Shaping a nanobody against a hotdog fold thioesterase

The starting design is a 119-residue nanobody that sits across helices, strands and loops of its target, a hotdog fold thioesterase from Flavobacteriia. Nothing here is measured by experiment: all structures and binding effects are computational predictions.

Target sequence: METLEITYTDVGDNFMTASMPVTSKVHQPDGVLNGGATVALAESLGGAASHVFVDTSKYLVRGVEIAANHLKSVRSGHVHAKAVLLHKGRTLQLWDIKVTDDEGNLISVVKLTNILLPKS

Starting nanobody: QVQLQESGGGLVQSGGSLRLSCAASRNISRFDFMGWYRQAPGNQRELVASIFGNGVKNYVDSVKGRFTISRDIAENTVYLQMNSLNPEDTAVYYCKGFIQRGFTPTFYWGKGTQVTVSS

Predicted complex (target, then binder):
């Protein structure tokens, strides 16, 4: 069993989605979802999305930067992340990742930059 | 380590059908994603069809209505039924999957199977 219990849920032409339960394992001391756990969800999703859409027989995918703004507290239920590809260059990908609660309210916005490194 | 082995490729006339199989060496119920990719000469591998661990299926537009992805958990096998084949479907077809372990997904590729569609 994984500590965060991240589940990948859908994929489309330029997006991928995941969810994560909000339990005591991811709470900060005041009983709300830890922002670091939200960032981990977004990073896992963006990494998986990049690997789904990249020919990994030819390229390694490496994270360069992740930046997050946390907008709303969540105490229970699930959070849902959607990663949308904003830019696909020869060597860089930029993902826009929105995290929502079960009611669809925006709780965090995340930008993830990955680099594509050619395998020899 | 998981091994994926494709089979079922071959030569077929335009309009024909083939069924590809991807046999896994471990229980496929633990895969969060399994997909079929294809690579024509001079191109990169591209996703054709996918199935998530929750059973959701996706297809690229060029194969919708002609190809069907499915899995048999008891046999540890993922299938691609390819109908109404045309010469543009000629490629090496690869099976890919990943398993989430903590924060780092692990990806596995098969060795590929050739599909050739003659006019």
């Amino acid at each position: 069993m994984e500590t965060l219990e991240i589940t990948y849920t859908d994929v489309g032409d330029n997006f991928m989605t995941a969810s994560m339960p909000v339990t005591s394992k991811v709470h900060q001391p005041d009983g709300v979802l830890n922002g670091g756990a939200t960032v981990a969800l977004a990073e896992s999703l963006g990494g998986a999305a990049s690997h789904v859409f990249v020919d990994t027989s030819k390229y390694l995918v490496r994270g360069v930067e992740i930046a997050a703004n946390h907008l709303k507290s969540v105490r229970s239920g699930h959070v849902h992340a959607k990663a949308v590809l904003l830019h696909k260059g020869r060597t860089l990908q930029l993902w826009d990742i929105k995290v929502t609660d079960d009611e669809g309210n925006l709780i965090s916005v995340v930008k993830l930059t990955n680099i594509l490194l050619p395998k020899s | 380590q998981v091994q994926l082995q494709e089979s079922g490729g071959g030569l077929v006339q335009s309009g024909g059908s083939l069924r590809l199989s991807c046999a896994a060496s471990r229980n496929i119920s633990r895969f969060d994603f399994m997909g079929w990719y294809r690579q024509a000469p001079g191109n990169q591998r591209e996703l054709v069809a996918s199935i998530f661990g929750n059973g959701v299926k996706n297809y690229v537009d060029s194969v919708k209505g002609r190809f069907t992805i499915s899995r048999d958990i008891a046999e540890n096998t993922v299938y691609l039924q390819m109908n109404s084949l045309n010469p543009e479907d000629t490629a090496v077809y690869y099976c890919k999957g990943f398993i989430q372990r903590g924060f780092t997904p692990t990806f596995y590729w098969g060795k590929g199977t050739q599909v050739t569609v003659s006019s």

Numbering runs sequentially along each chain, without an antibody scheme. Of the binder's three variable loops, CDR1 places Phe33 against target Val52, while CDR2 lays Phe52 and Asn58 on the strand around target Val11. In CDR3, Phe98 and Gln100 meet target Tyr8, and Phe103, Pro105 and Phe107 follow a target helix past Ala40, Ala48 and His51. Binder Lys96 and the framework residues Tyr37, Arg45 and Trp109 engage the end of that helix and the loop beyond it. Each design below is made from, and compared with, the best one so far, called the parent.

There is reason to expect that F33I makes binding neither appreciably stronger nor weaker. The binder's ring rests on target Val52, whereas isoleucine reaches target Met16. One hydrophobic contact replaces another, which may explain the even result. The parent keeps Phe33.

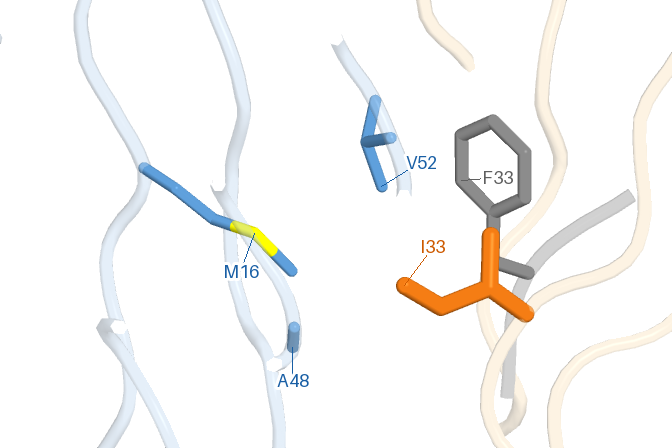
F33I near target Met16, Ala48 and Val52, with the old side chain gray, the new one orange and target residues blue. These views use one predicted model apiece and draw its polar contacts as dashes; some don't hold up in repeat predictions, and the text doesn't count them.

For F52L, the predicted change in binding is a large increase. Binder Phe52 covers target Thr9, Asp10, Val11 and Met16; leucine keeps the first three and exchanges Met16 for Tyr8. A smaller, flexible hydrophobe plausibly fits this strand better. Elsewhere, binder Gln44 and Arg45 gain contact with target Asp55 and Ser57. This design becomes the parent.

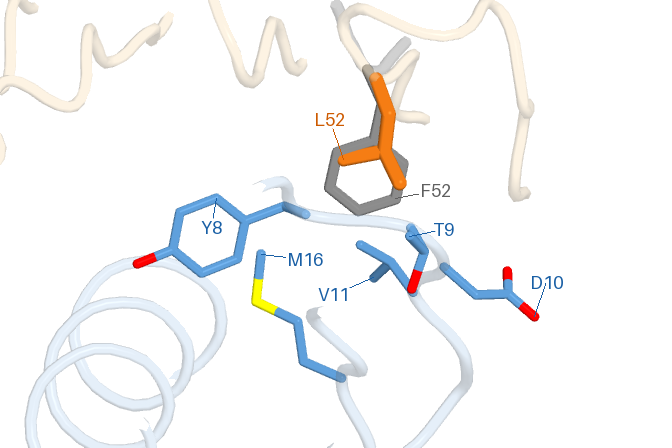
F52L beside target Tyr8, Thr9, Asp10, Val11 and Met16.

Binding with F98Y is predicted to worsen greatly. Binder Phe98 nestles among target Tyr8, Met16 and Ala48, but tyrosine lies against Ala48 and His51. The pose shifts, and binder Arg45 loses its hydrogen bonds to target Asp55 and Ser57. The added hydroxyl may be hard to accommodate in a largely nonpolar site. Phe98 stays.

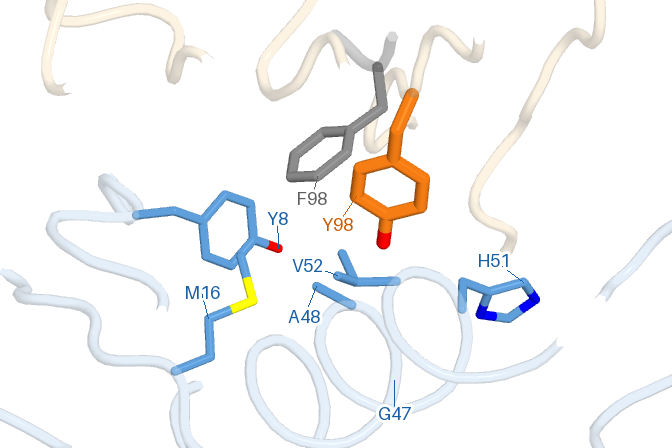
F98Y among target Tyr8, Met16, Ala48 and His51.

Against this target, Y59L is modelled as roughly neutral. Binder Tyr59 in CDR2 only grazes target Asp13, and leucine makes no lasting contact, so there appears to be little to lose at this edge. The parent is unchanged.

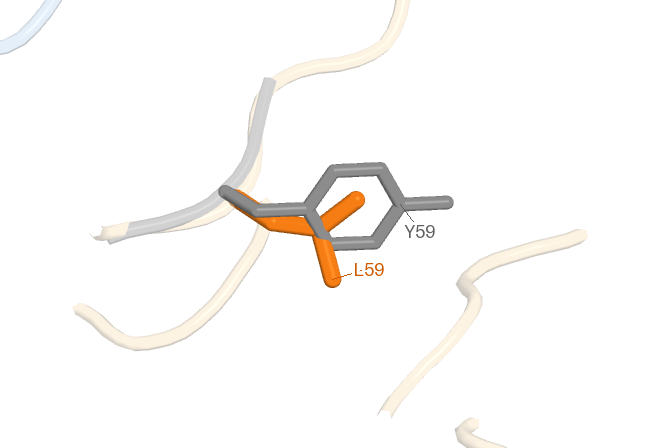
Y59L, with no target residue close enough to draw.

There is reason to expect that D32N/F33W makes binding stronger. Binder Asp32 hardly reaches target Tyr8, while neutral asparagine settles against it, and Trp33 keeps the contact with target Val52 using a broader ring. Binder Leu47 also meets target Phe53, and binder Asn58 gains a hydrogen bond to target Asp13. Removing a charge beside an aromatic ring could help, as could the added bulk, but this design cannot separate them. Both edits enter the parent.

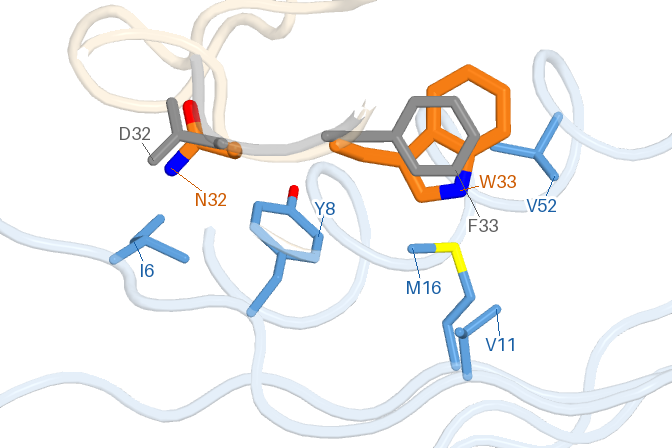
D32N/F33W near target Ile6, Tyr8, Val11, Met16 and Val52.

The computed change in binding for S50T/F103E is a large decrease. Threonine rests on target Val11, which binder Ser50 only brushes. Binder Phe103 sits among target Leu4, Ile6, Met20, Ala40, Leu41 and Ser44, and glutamate holds none of these contacts. The cost of burying a charge in that oily pocket is a likely cause, although neither edit is tested alone. Neither is kept.

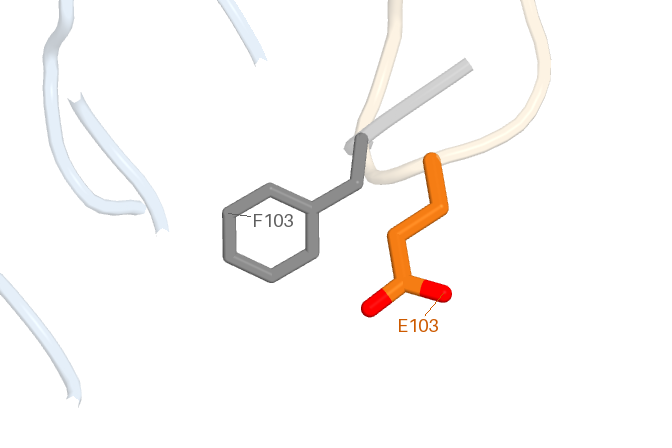
F103E with the old binder laid onto the new pose and no target residue near enough to draw.

Predicted binding with Q100E worsens. Binder Gln100 hydrogen-bonds to target Tyr8 and Ser44. Glutamate instead forms a salt bridge with target Lys88 in a different pose. It has lost the amide's hydrogen-bond donor, and the new ion pair apparently fails to make up for the original arrangement. Gln100 stays.

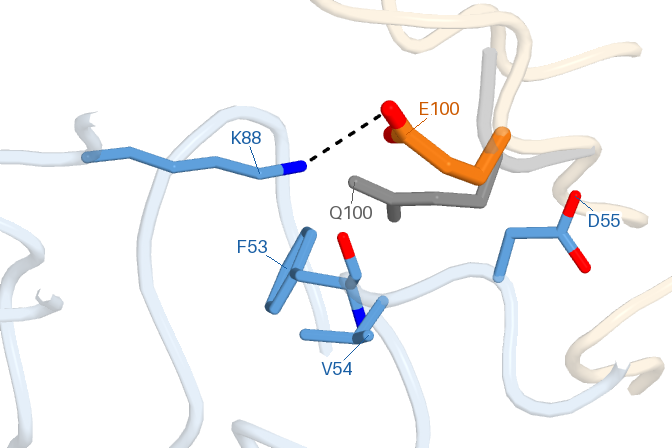
Q100E near target Phe53, Val54, Asp55 and Lys88, with the old binder laid onto the new pose.

G102T is modelled as unfavorable for binding. Binder Gly102 skims target Leu4 and Ile6, and threonine finds no stable contact. Such small contact changes explain little, though a side chain branched close to the backbone might strain CDR3. The edit is dropped.

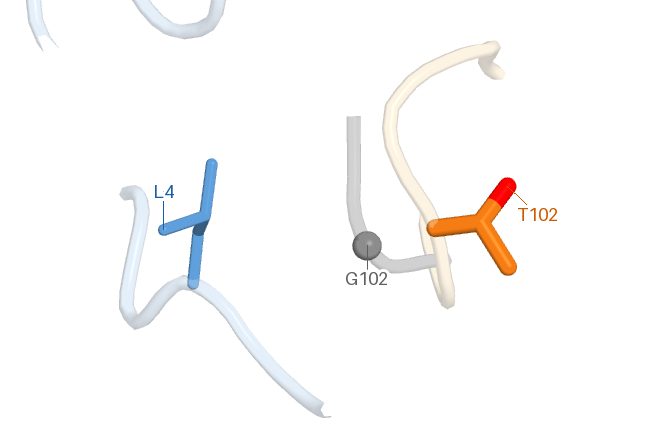
G102T beside target Leu4.

There is reason to expect that F107Q makes binding weaker. Binder Phe107 spreads over Ala48, His51 and Val52 on the target helix. Glutamine hydrogen-bonds to target Asp13 in a shifted pose, and framework contacts with target Asp55 and Ser57 disappear. A polar amide seems a poor substitute for a ring on this helix face. Phe107 stays.

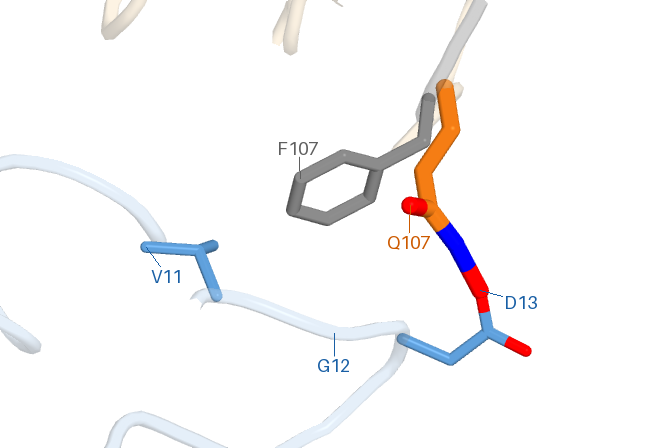
F107Q near target Val11, Gly12 and Asp13, with the old binder laid onto the new pose.

For F103H, the predicted change in binding is a decrease. The binder's backbone hydrogen bond to target Ser44 survives, but of the hydrophobic target residues surrounding phenylalanine, histidine retains only Leu4. Histidine is smaller and more polar, so aromatic character alone appears insufficient for this pocket. The parent keeps Phe103.

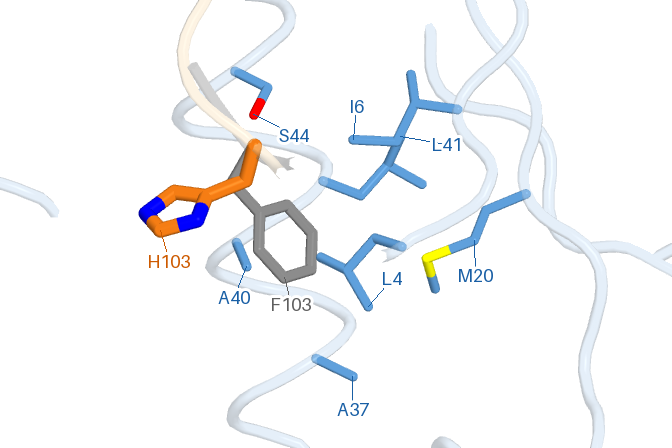
F103H among target Leu4, Ile6, Met20, Ala37, Ala40, Leu41 and Ser44.

Binding with W33I is expected to worsen sharply. Isoleucine keeps target Val52 and adds Met16, yet binder Phe98 loses that methionine, and binder Asn58 and Gln100 lose hydrogen bonds to target Asp13 and Tyr8. Isoleucine matches phenylalanine in the starting design, so tryptophan may support the surrounding interface in a way neither does, or the other edits may have changed what this position needs. Trp33 stays.

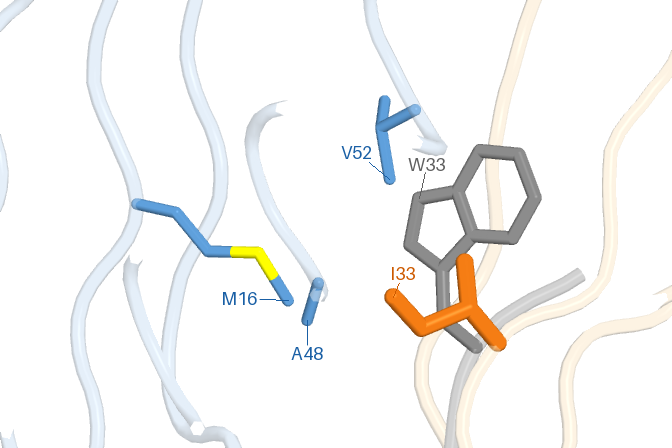
W33I near target Met16, Ala48 and Val52.

W33V is computed to be strongly unfavorable. Valine still touches target Val52, but binder Phe98 leaves target Tyr8 and Met16, and binder Asn58 again loses its bond to target Asp13. Keeping a local contact is apparently not enough when neighboring ones rearrange. The edit is discarded.

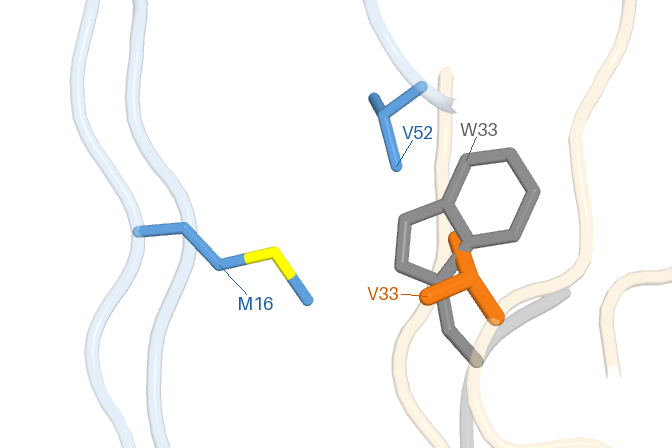
W33V beside target Met16 and Val52.

There is reason to expect that Q100Y/P105I makes binding much weaker. Tyrosine lies against target Ile6 and Tyr8 but lacks glutamine's hydrogen bonds to Tyr8 and Ser44. Isoleucine keeps proline's contact with target Ala48 and adds Ser44, while binder Phe103 loses target Ile6. Lost hydrogen bonds, lost proline rigidity or both could be responsible. Neither edit is carried forward.

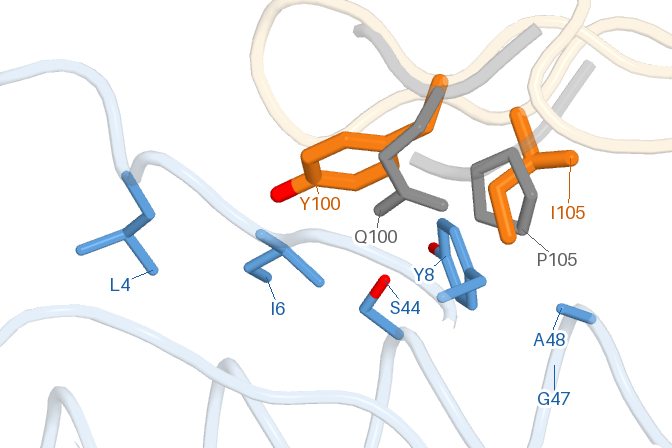
Q100Y/P105I near target Ile6, Tyr8, Ser44 and Ala48.

The predicted change in binding for L52Y is a steep decrease. Binder Leu52 runs along target Tyr8 through Val11, but the tyrosine design cannot be placed reliably, leaving its contacts unknown. Together with phenylalanine's poorer showing, this suggests that a bulky ring fits badly here. Leu52 stays.

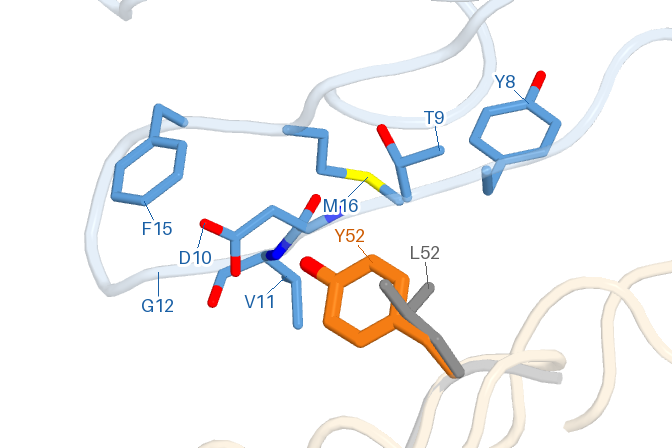
L52Y laid onto the parent's pose, near target Tyr8 through Gly12, Phe15 and Met16.

Binding with F98Y, now made in the parent carrying Asn32 and Trp33, is predicted to worsen greatly. The binder adopts another pose, with tyrosine against target Val52 and Phe53 instead of Tyr8, Met16 and Ala48. Seeing this displacement in two backgrounds strengthens the inference that the site disfavors a hydroxyl. The parent is unchanged.

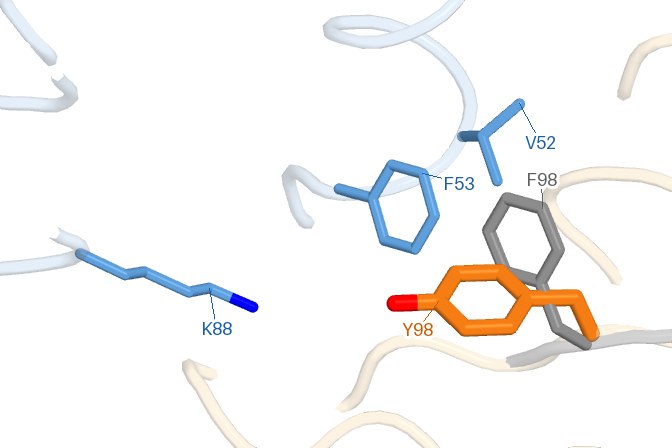
F98Y near target Val52, Phe53 and Lys88, with the old binder laid onto the new pose.

Against the target, S50Y is modelled as highly unfavorable. Binder Ser50 lies just within reach of target Val11, and no dependable pose emerges with tyrosine. Crowding by the much larger side chain is plausible, but there are no contacts to confirm it. Ser50 stays.

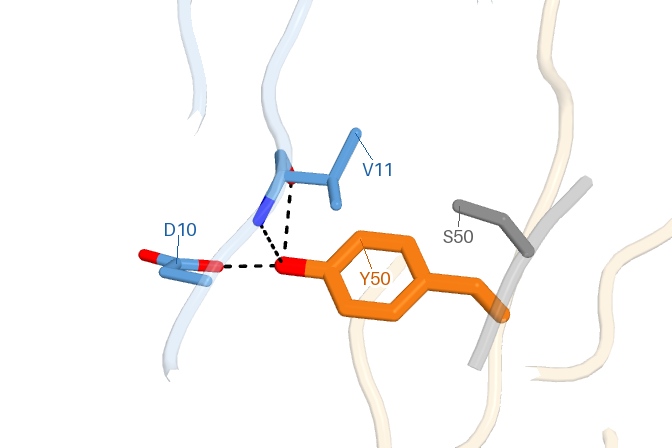
S50Y beside target Asp10 and Val11.

There is reason to expect that N58Y makes binding stronger. Binder Asn58 touches target Val11 and Gly12 and hydrogen-bonds to Asp13. Tyrosine preserves all of this and also lies against Asp13, probably gaining by adding a flat surface while remaining a polar partner. Binder Phe103 meanwhile trades its packing against target Ser44 for Ala37. This design becomes the parent.

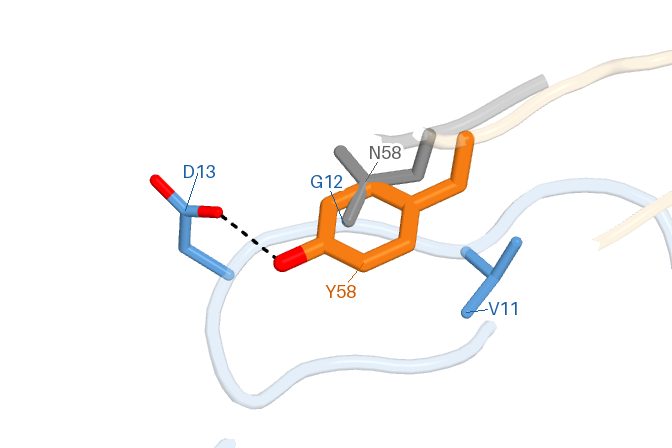
N58Y beside target Val11, Gly12 and Asp13.

For N32L, the computed change in binding is a large decrease. Binder Asn32 rests on target Tyr8, whereas leucine keeps no steady hold. Binder Leu52, Phe103 and Pro105 also lose target Val11, Ala37 and Ala48, respectively. Being uncharged seems insufficient here, and the compact amide may help shape CDR1. Asn32 stays.

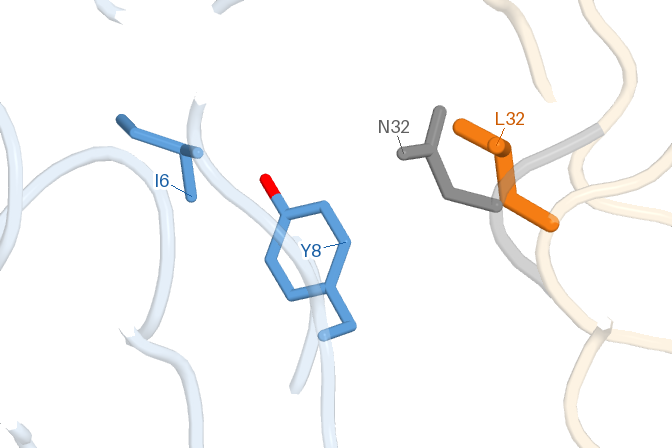
N32L near target Ile6 and Tyr8.

Predicted binding with G102N holds about level. Where binder Gly102 only brushes the target, asparagine contacts target Leu4 and hydrogen-bonds to its backbone. The position can therefore accept a side chain, though the contacts do not explain why the new bond brings no clear gain. The parent keeps glycine.

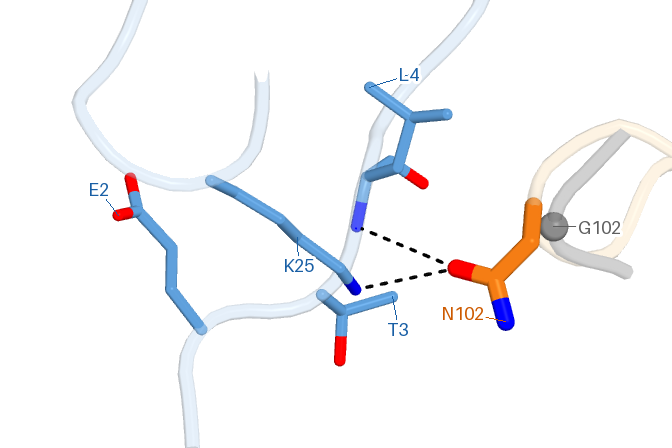
G102N near target Glu2, Thr3, Leu4 and Lys25.

The best design overall carries D32N/F33W/F52L/N58Y. Its interface is modelled with confidence, and it is predicted to bind far better than the starting nanobody.

Final sequence: QVQLQESGGGLVQSGGSLRLSCAASRNISRFNWMGWYRQAPGNQRELVASILGNGVKYYVDSVKGRFTISRDIAENTVYLQMNSLNPEDTAVYYCKGFIQRGFTPTFYWGKGTQVTVSS

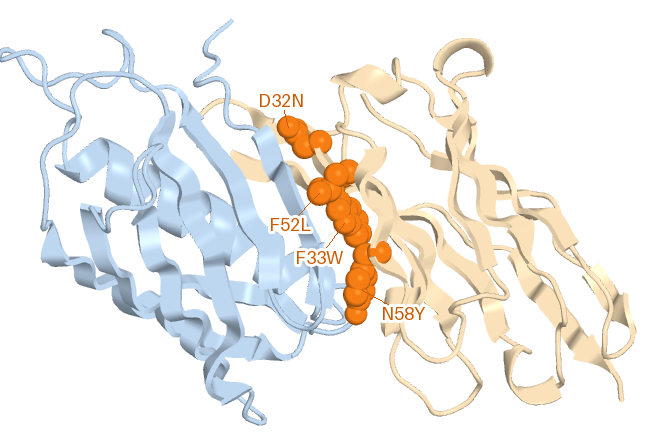
The whole final complex, with the target pale blue, the binder pale orange and the side chains of D32N/F33W/F52L/N58Y as orange spheres.

The predictions favor a binder that spans the target's strand from Tyr8 to Gly12 and the nearby helix. Along the strand, they favor a compact neutral amide at binder position 32, leucine over a ring at 52, and a tyrosine at 58 that both covers the surface and hydrogen-bonds to target Asp13. Along the helix, they favor tryptophan at binder position 33, phenylalanines at 98, 103 and 107, and a glutamine at 100 that links target Tyr8 and Ser44. Binder Tyr37, Arg45, Lys96 and Trp109 add hydrogen bonds between target His51 and Ser57, though no edit tests them.

The changes to avoid, by these predictions, are added polarity at the three phenylalanines, charge at binder position 100, bulky rings at 50 or 52, leucine at 32, threonine at 102, and small branched replacements for Trp33. Above all, they favor side chains that fit their own patch while leaving the hydrophobic contacts and hydrogen bonds around them in place.